# Substitutions in a minibinder against a pyridoxamine 5'-phosphate oxidase domain protein

The target is a pyridoxamine 5'-phosphate oxidase N-terminal domain-containing protein from Thiotrichaceae.

Target sequence: MSNSPEQDFVTFKAKIKTLSLSTLTATGRPNISYAPFIEDENGCFYLFLSQLASHTQDLLNQPMASILLIEDEQDARQLFARQRISYDCDVSIVQSDEACYSDRLDKFEQSFGSIIPLLRSLPDFILFKLTPTEGRYVQGFGKAYQLTGGSLTELEHVSA

Starting binder sequence: GKFTERERRLIDIQAGAIRELVKEAREEGWSEKEVEAYVEEILKELGGFADIEKEKIEEMKKRI

Predicted starting complex, target first:
């Protein structure tokens, strides 16, 4: 059953709960890790990270990241064209006195369960907001799109 | 090797928060076996969700 690329994009993104995270160390070297996330209605991503994790230090020092949402190899129909979304993001911190702080952490709890209240009680966790500035979606071979629009949710096919 | 001074401070802070949860559990009448299982589950989930190195989790455990 063939779906539109817009429908596939929405469906695929909805399946992913953790992302691959690319950050820069203090010396400017790449660091790769992963994180659980939630997303808001404007296409921004949120990570709730401990200051004990190396990627947290990276983001505090260099508030930029790239992220990758990619299908598992086992699920891929075309290994060299695995369905995936990547974003380049600016990074900012949501302070605990901001109106949306509790709402975002409530959504984390809905997605990830009872560990979240514990993490909220720990003093070193930081809520980061990742604001995409550029995005790309690969649906399959020959089906690559630049993401456009204010929320980077509109697909523009990449021409040869 | 050894943790930095900043890392040791953060490990102490997190261990302290967990110790308060343990204190509350004991005040509610939890057995030592129940407390040990609770601490193990907390550390497992914390380390996994937060992608904290096993070495730091083990050091935190010693301080709880």
């Amino acid at each position: 059953m063939s779906n539109s690329p817009e429908q596939d994009f929405v469906t695929f993104k909805a399946k992913i709960k953790t992302l691959s995270l690319s950050t820069l160390t203090a010396t400017g070297r790449p660091n790769i890790s992963y994180a659980p996330f939630i997303e808001d209605e404007n296409g921004c991503f949120y990570l709730f990270l401990s200051q004990l994790a190396s990627h947290t230090q990276d983001l505090l020092n260099q508030p930029m990241a790239s992220i990758l949402l990619i299908e598992d190899e086992q699920d891929a129909r075309q290994l060299f064209a695995r369905q995936r979304i990547s974003y380049d993001c600016d990074v900012s911190i949501v302070q605990s006195d901001e109106a949306c702080y509790s709402d975002r952490l409530d959504k984390f709890e809905q997605s990830f369960g009872s560990i979240i209240p514990l993490l909220r009680s720990l003093p070193d966790f930081i809520l980061f907001k990742l604001t995409p500035t550029e995005g790309r979606y690969v649906q399959g071979f020959g089906k690559a799109y630049q993401l456009t629009g204010g929320s980077l949710t509109e697909l523009e096919h990449v021409s040869a | 090797g050894k943790f930095t001074e900043r890392e040791r401070r953060l490990i102490d802070i997190q261990a302290g928060a967990i110790r308060e949860l343990v204190k509350e559990a004991r005040e509610e009448g939890w057995s030592e076996k129940e407390v040990e299982a609770y601490v193990e589950e907390i550390l497992k989930e914390l380390g996994g969700f937060a992608d904290i190195e096993k070495e730091k989790i083990e050091e935190m455990k010693k301080r709880i």

All structures and binding outcomes described here were computed, and none was measured.

Mutant 1. Phe49→Tyr was predicted to be neutral. In the binder's second helix, Phe49 lay against a hydrophobic patch formed by target Pro36, Phe108, Phe112, Ile116 and Leu119. Tyrosine lost Phe108 and Phe112 but reached target Phe125 and hydrogen-bonded to the backbone of target Phe48. The gains may have offset the losses, and the starting design was retained.

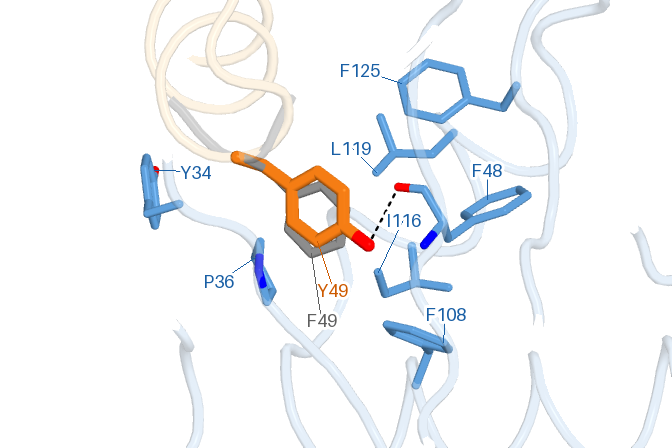
Phe49→Tyr near target Pro36, Phe48, Ile116, Leu119 and Phe125, with the old side chain in gray, the new one in orange and target residues in blue. Each close-up shows one of several predicted models, with close polar atoms joined by dashes; the discussion ignores those that don't recur across predictions.

Mutant 2. Ile52→Asp was strongly disfavored by the calculation. Ile52, in the loop after the binder's second helix, had rested on target Ser50 and Leu52. The mutant could not be placed on the target with confidence, so its contacts are unknown. A plausible cause is the cost of putting a charged group against a leucine in place of a nonpolar one.

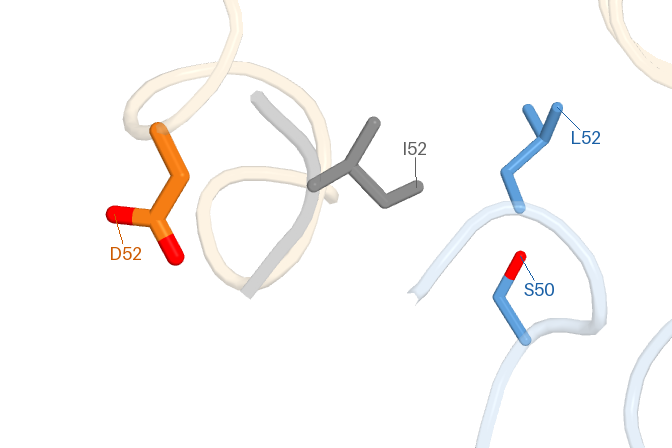
Ile52→Asp, laid onto the earlier design's pose, beside target Ser50 and Leu52.

Mutant 3. With Gly48→Tyr, the modelled interface deteriorated. This position in the binder's second helix hydrogen-bonded through its backbone to target Tyr34 both before and after, and the added ring found no partner. The contacts do not explain the decline, although glycine may allow a backbone shape that suits this spot.

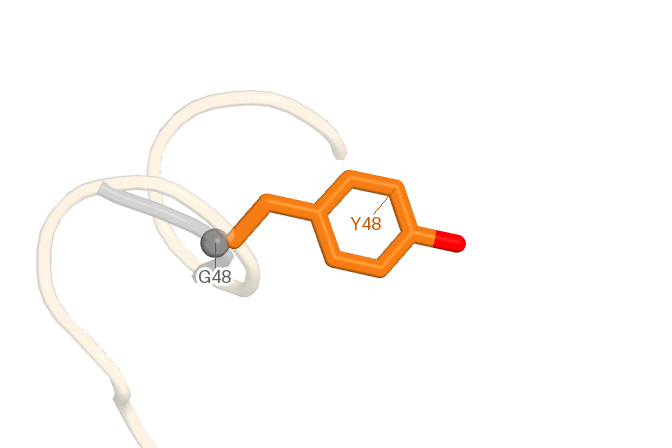
Gly48→Tyr, with no target residue near enough to be drawn.

Mutant 4. Ile11→Thr was predicted to weaken binding. Ile11, in the binder's first helix, had packed against target Leu52, whereas the smaller, more polar threonine only grazed it. Binder Asp51 also lost its contact with target Tyr34. The result suggests that the target's leucine needs a substantial nonpolar partner here.

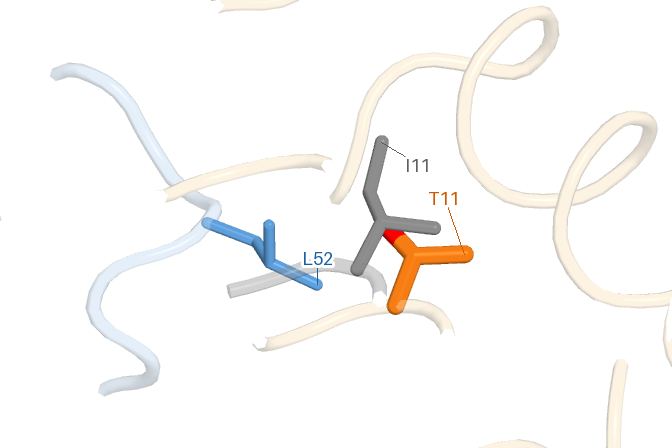
Ile11→Thr next to target Leu52.

Mutant 5. Ile52→Phe was predicted to be beneficial. The ring met the same target residues as isoleucine had, Ser50 and Leu52, while binder Leu46 lost contact with target Phe125. With no new partner to account for the gain, a broader nonpolar face over the same surface is a possible explanation, and one consistent with the poor result for aspartate. This mutant became the best design so far.

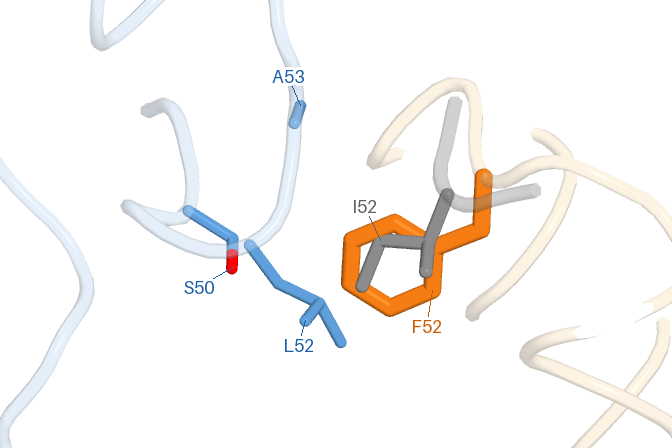
Ile52→Phe beside target Ser50, Leu52 and Ala53.

Mutant 6. Gln14→His + Ala50→Met improved the modelled interface. In the binder's first helix, Gln14 had touched target Leu122 and hydrogen-bonded to Asp124. Histidine kept both interactions and also packed against target Leu52 and Asp124, as might suit a flat ring that carries polar atoms. In the second helix, position 50 exchanged target Phe125 for Leu52, and binder Leu46 regained Phe125.

Nearby, binder Asp51 traded its packing on target Tyr34 for a hydrogen bond to that residue's backbone and a contact with Ser33. Binder Gly48 lost its bond to Tyr34, and binder Phe49 lost a contact with target Phe48. Neither substitution can be credited alone, and both were carried into the new best design so far.

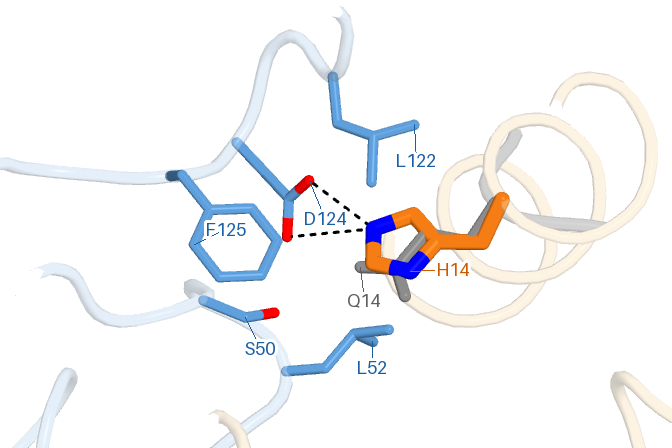
Gln14→His among target Ser50, Leu52, Leu122, Asp124 and Phe125.

Mutant 7. Glu45→Leu made the binder much less likely to bind, by the model. Both side chains, in the binder's second helix, lay against target Ile115, so leucine might have seemed a natural match. However, binder Phe49 lost target Phe108, binder Leu46 lost Phe125, and binder Met50 moved from Leu52 to Leu119 and Phe125. Binder His14 also reached Phe125. The branched leucine may have disturbed the way the helix sat on the target.

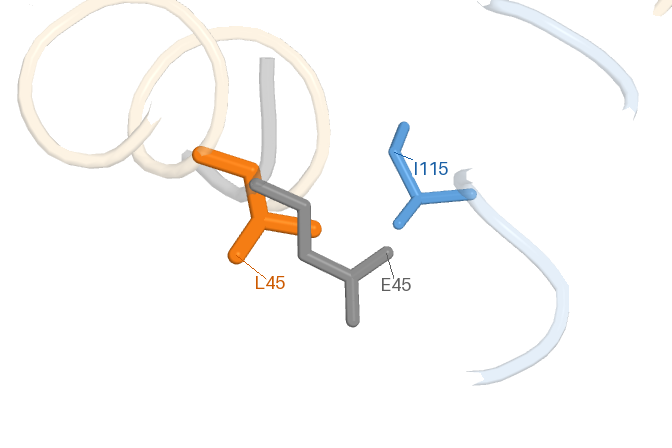
Glu45→Leu against target Ile115.

Mutant 8. His14→Ser was predicted to be highly deleterious. Serine retained only the contact with target Leu122, losing the packing on Leu52 and Asp124 and the hydrogen bond to Asp124. Binder Asp51 also let go of target Ser33 and Tyr34. Serine can form hydrogen bonds, but it was probably too short to reach the aspartate, as glutamine and histidine both had.

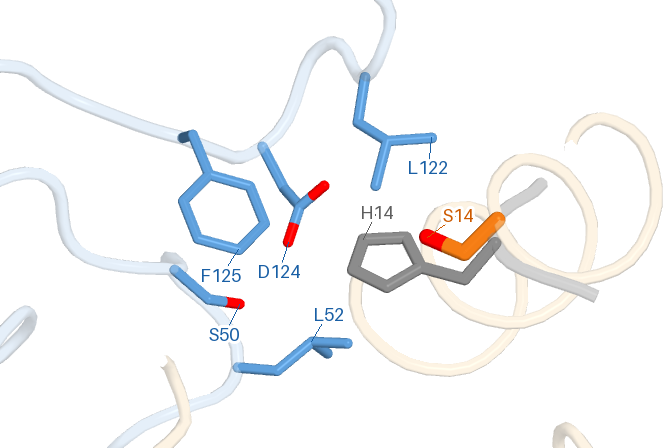
His14→Ser near target Leu52, Leu122 and Asp124.

Mutant 9. With Glu7→Asp + Phe49→Ser, the modelled interface deteriorated sharply. Position 7, in the binder's first helix, stayed in contact with target Leu52. Serine at 49 kept Pro36 and made a backbone hydrogen bond to target Tyr34, but gave up Phe108, Phe112, Ile116 and Leu119. Neighboring contacts were reshuffled, with binder Met50 replacing Leu46 on target Phe125. Uncovering the hydrophobic patch is the likelier cause, though the two substitutions were not tested separately.

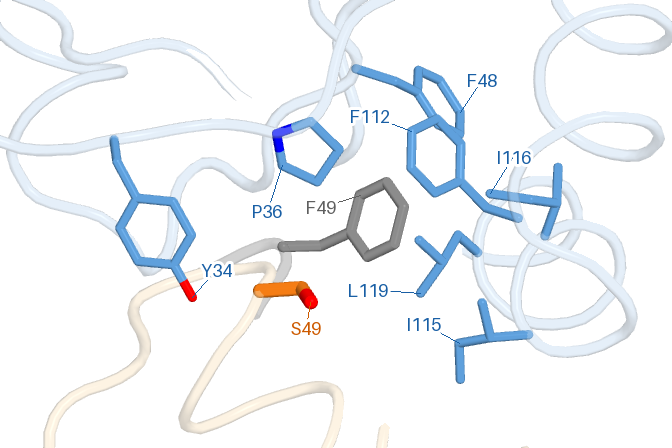
Phe49→Ser facing target Tyr34, Pro36, Phe112, Ile116 and Leu119.

Mutant 10. Phe49→Tyr, now made in the design carrying His14, Met50 and Phe52, was predicted to weaken binding greatly. As in mutant 1, tyrosine kept target Pro36, Ile116 and Leu119 and lost Phe108 and Phe112. This time it gained neither Phe125 nor the hydrogen bond to Phe48, and binder Leu46 lost Phe125 too. The hydroxyl seems tolerable in this nonpolar patch only when it finds a partner, so a substitution that is neutral in one design can be costly in another.

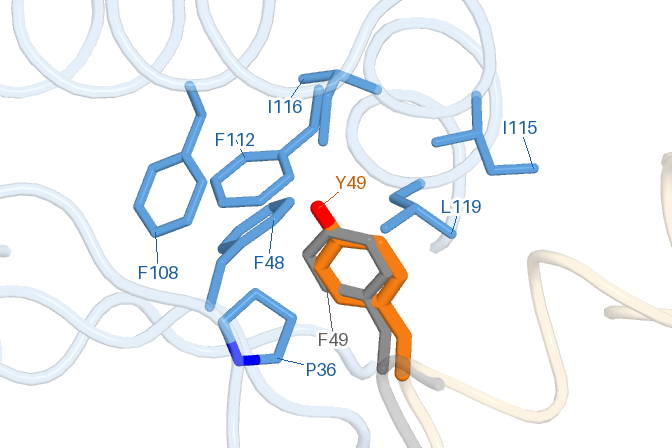
Phe49→Tyr among target Pro36, Phe108, Phe112, Ile116 and Leu119.

Mutant 11. The calculation strongly disfavored Ala17→Leu. Ala17, in the binder's first helix, had only brushed target Leu118 and Leu122, and leucine packed against both. Binder Met50 and Phe52 gained contacts as well, but binder Leu46 lost target Phe125, Asp51 lost its bond to target Tyr34, and Glu53 lost target Ala53. The extra bulk may have shifted the binder, buying local contact at the expense of the fit elsewhere.

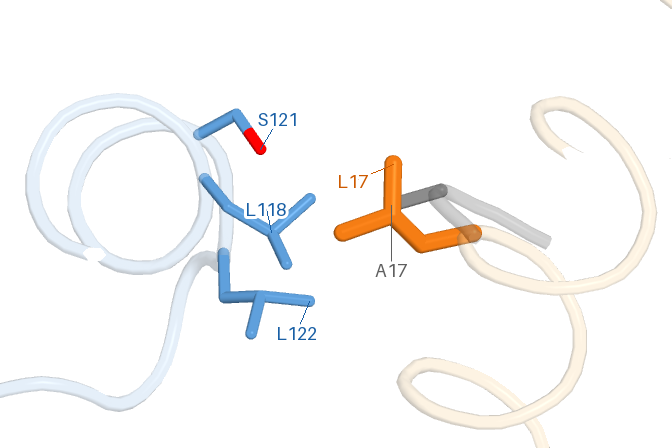
Ala17→Leu beside target Leu118, Ser121 and Leu122.

Mutant 12. Ile42→Phe + Glu53→Asn was predicted to be very deleterious. In the binder's second helix, phenylalanine packed on target Ile115 and Leu118, which isoleucine had hardly reached. In the loop, Glu53 had touched target Ala53 and hydrogen-bonded to the backbone of Ser54, while the shorter asparagine made no lasting contact. Binder Glu45, Leu46 and Asp51 also lost interactions. Crowding by the ring, loss of the loop's hold, or both could have been responsible.

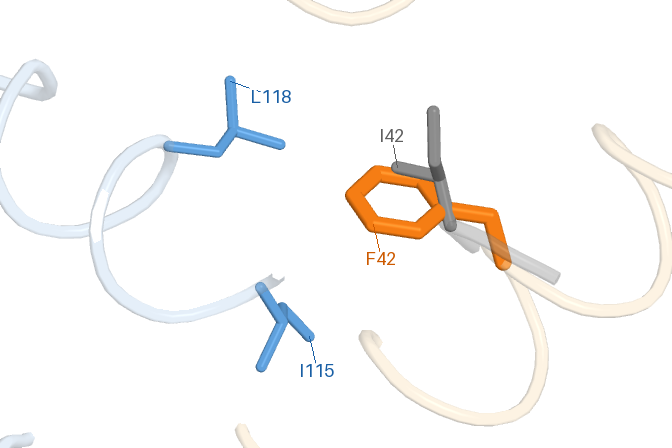
Ile42→Phe against target Ile115 and Leu118.

Mutant 13. Leu21→Gly left the binder less likely to bind, by the model. Leu21, in the binder's first helix, had covered target Leu118. Glycine made no stable contact, and although binder Ile42 now packed on Leu118, this apparently did not compensate. Glycine also tends to destabilize helices, which may have added to the cost.

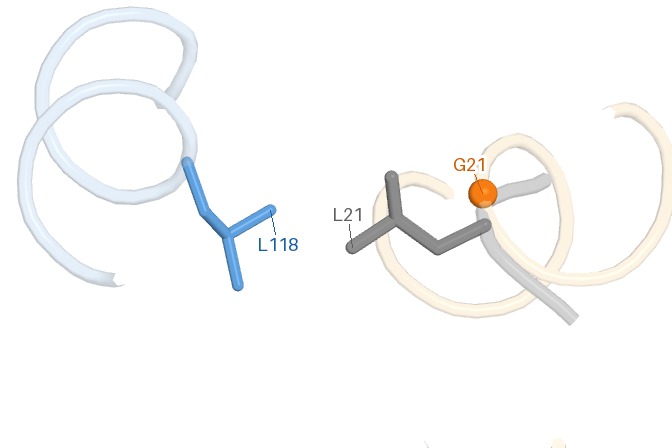
Leu21→Gly near target Leu118.

Mutant 14. Glu45→Gln was neither favored nor disfavored by the calculation, and it was not adopted. Glutamine lay against target Ile115 just as glutamate had. Taken with mutant 7, this suggests that the negative charge was dispensable, while a slender side chain with a polar tip fitted better than leucine.

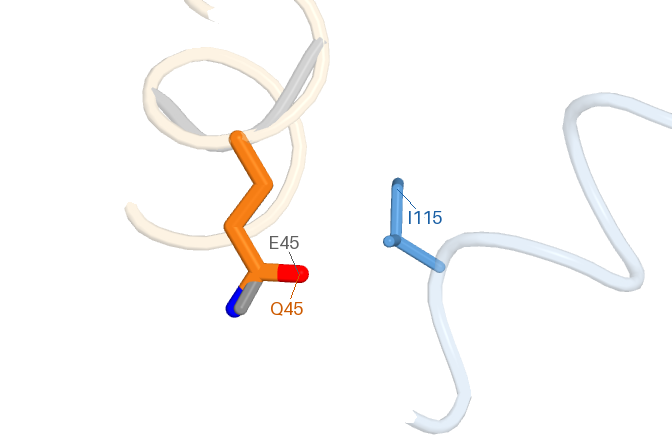
Glu45→Gln against target Ile115.

Mutant 15. Arg6→Tyr left predicted binding about the same. Arg6, near the start of the binder's first helix, hydrogen-bonded to target Gln51, and tyrosine did likewise. A glutamine amide can pair with charged or neutral groups, which may explain the tolerance. The best design so far kept its arginine.

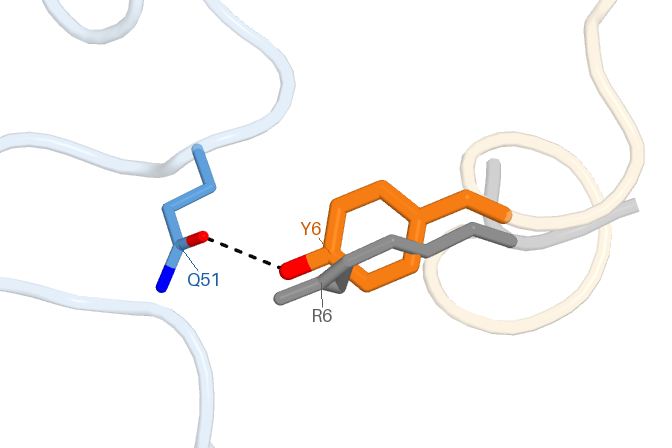
Arg6→Tyr next to target Gln51.

Mutant 16. Arg6→Lys was predicted to strengthen binding. Lysine preserved both the positive charge and the hydrogen bond to target Gln51. Since arginine and tyrosine also made that bond, the contacts do not reveal why lysine did better. The substitution was kept.

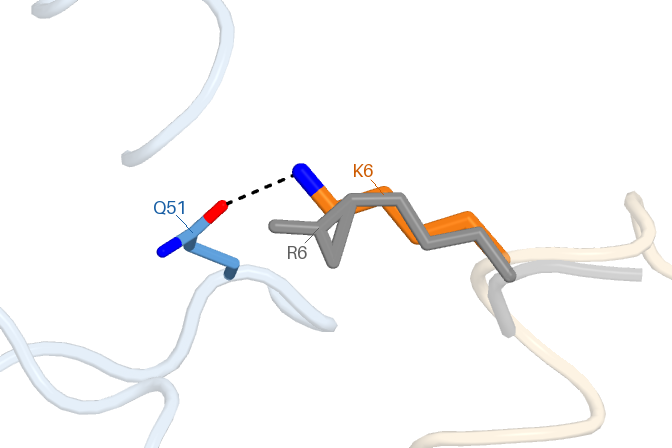
Arg6→Lys next to target Gln51.

Mutant 16 was the best design overall. It carried Arg6→Lys + Gln14→His + Ala50→Met + Ile52→Phe, had a confidently modelled interface, and was predicted to bind far better than the starting design.

Final binder sequence: GKFTEKERRLIDIHAGAIRELVKEAREEGWSEKEVEAYVEEILKELGGFMDFEKEKIEEMKKRI

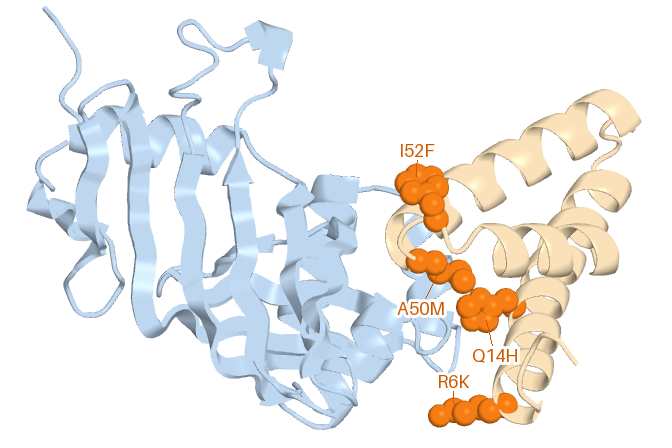
The whole final complex, with the target in pale blue, the binder in pale orange and the side chains that differ from the start as orange spheres.

For this target, the predictions favor covering two nonpolar areas. The patch of target Pro36, Phe108, Phe112, Ile116 and Leu119 was best served by phenylalanine at binder position 49. Target Leu52 was surrounded by binder Glu7, Leu10, Ile11, His14, Met50 and Lys56, with isoleucine preferred to threonine at 11. Binder position 52 favored a large nonpolar ring, which in the final model rested on target Tyr34, and binder Leu21 supplied useful cover for target Leu118.

Among polar contacts, the predictions favor a side chain at binder position 14 long enough to bond to target Asp124, such as histidine, and lysine at 6 facing target Gln51. Glutamate or glutamine suited position 45. Binder Asp51 and Glu53 bonded to the target backbone at Tyr34 and Ser54, and the Asp51 bond disappeared in several disfavored mutants.

The calculations argue against aspartate at binder position 52, an unpaired hydroxyl at 49, shrinking 11, 14 or 21, tyrosine at 48, and leucine at 17 or 45. Added hydrophobic bulk was not enough in itself, and a new contact is best judged alongside whatever the rest of the interface loses.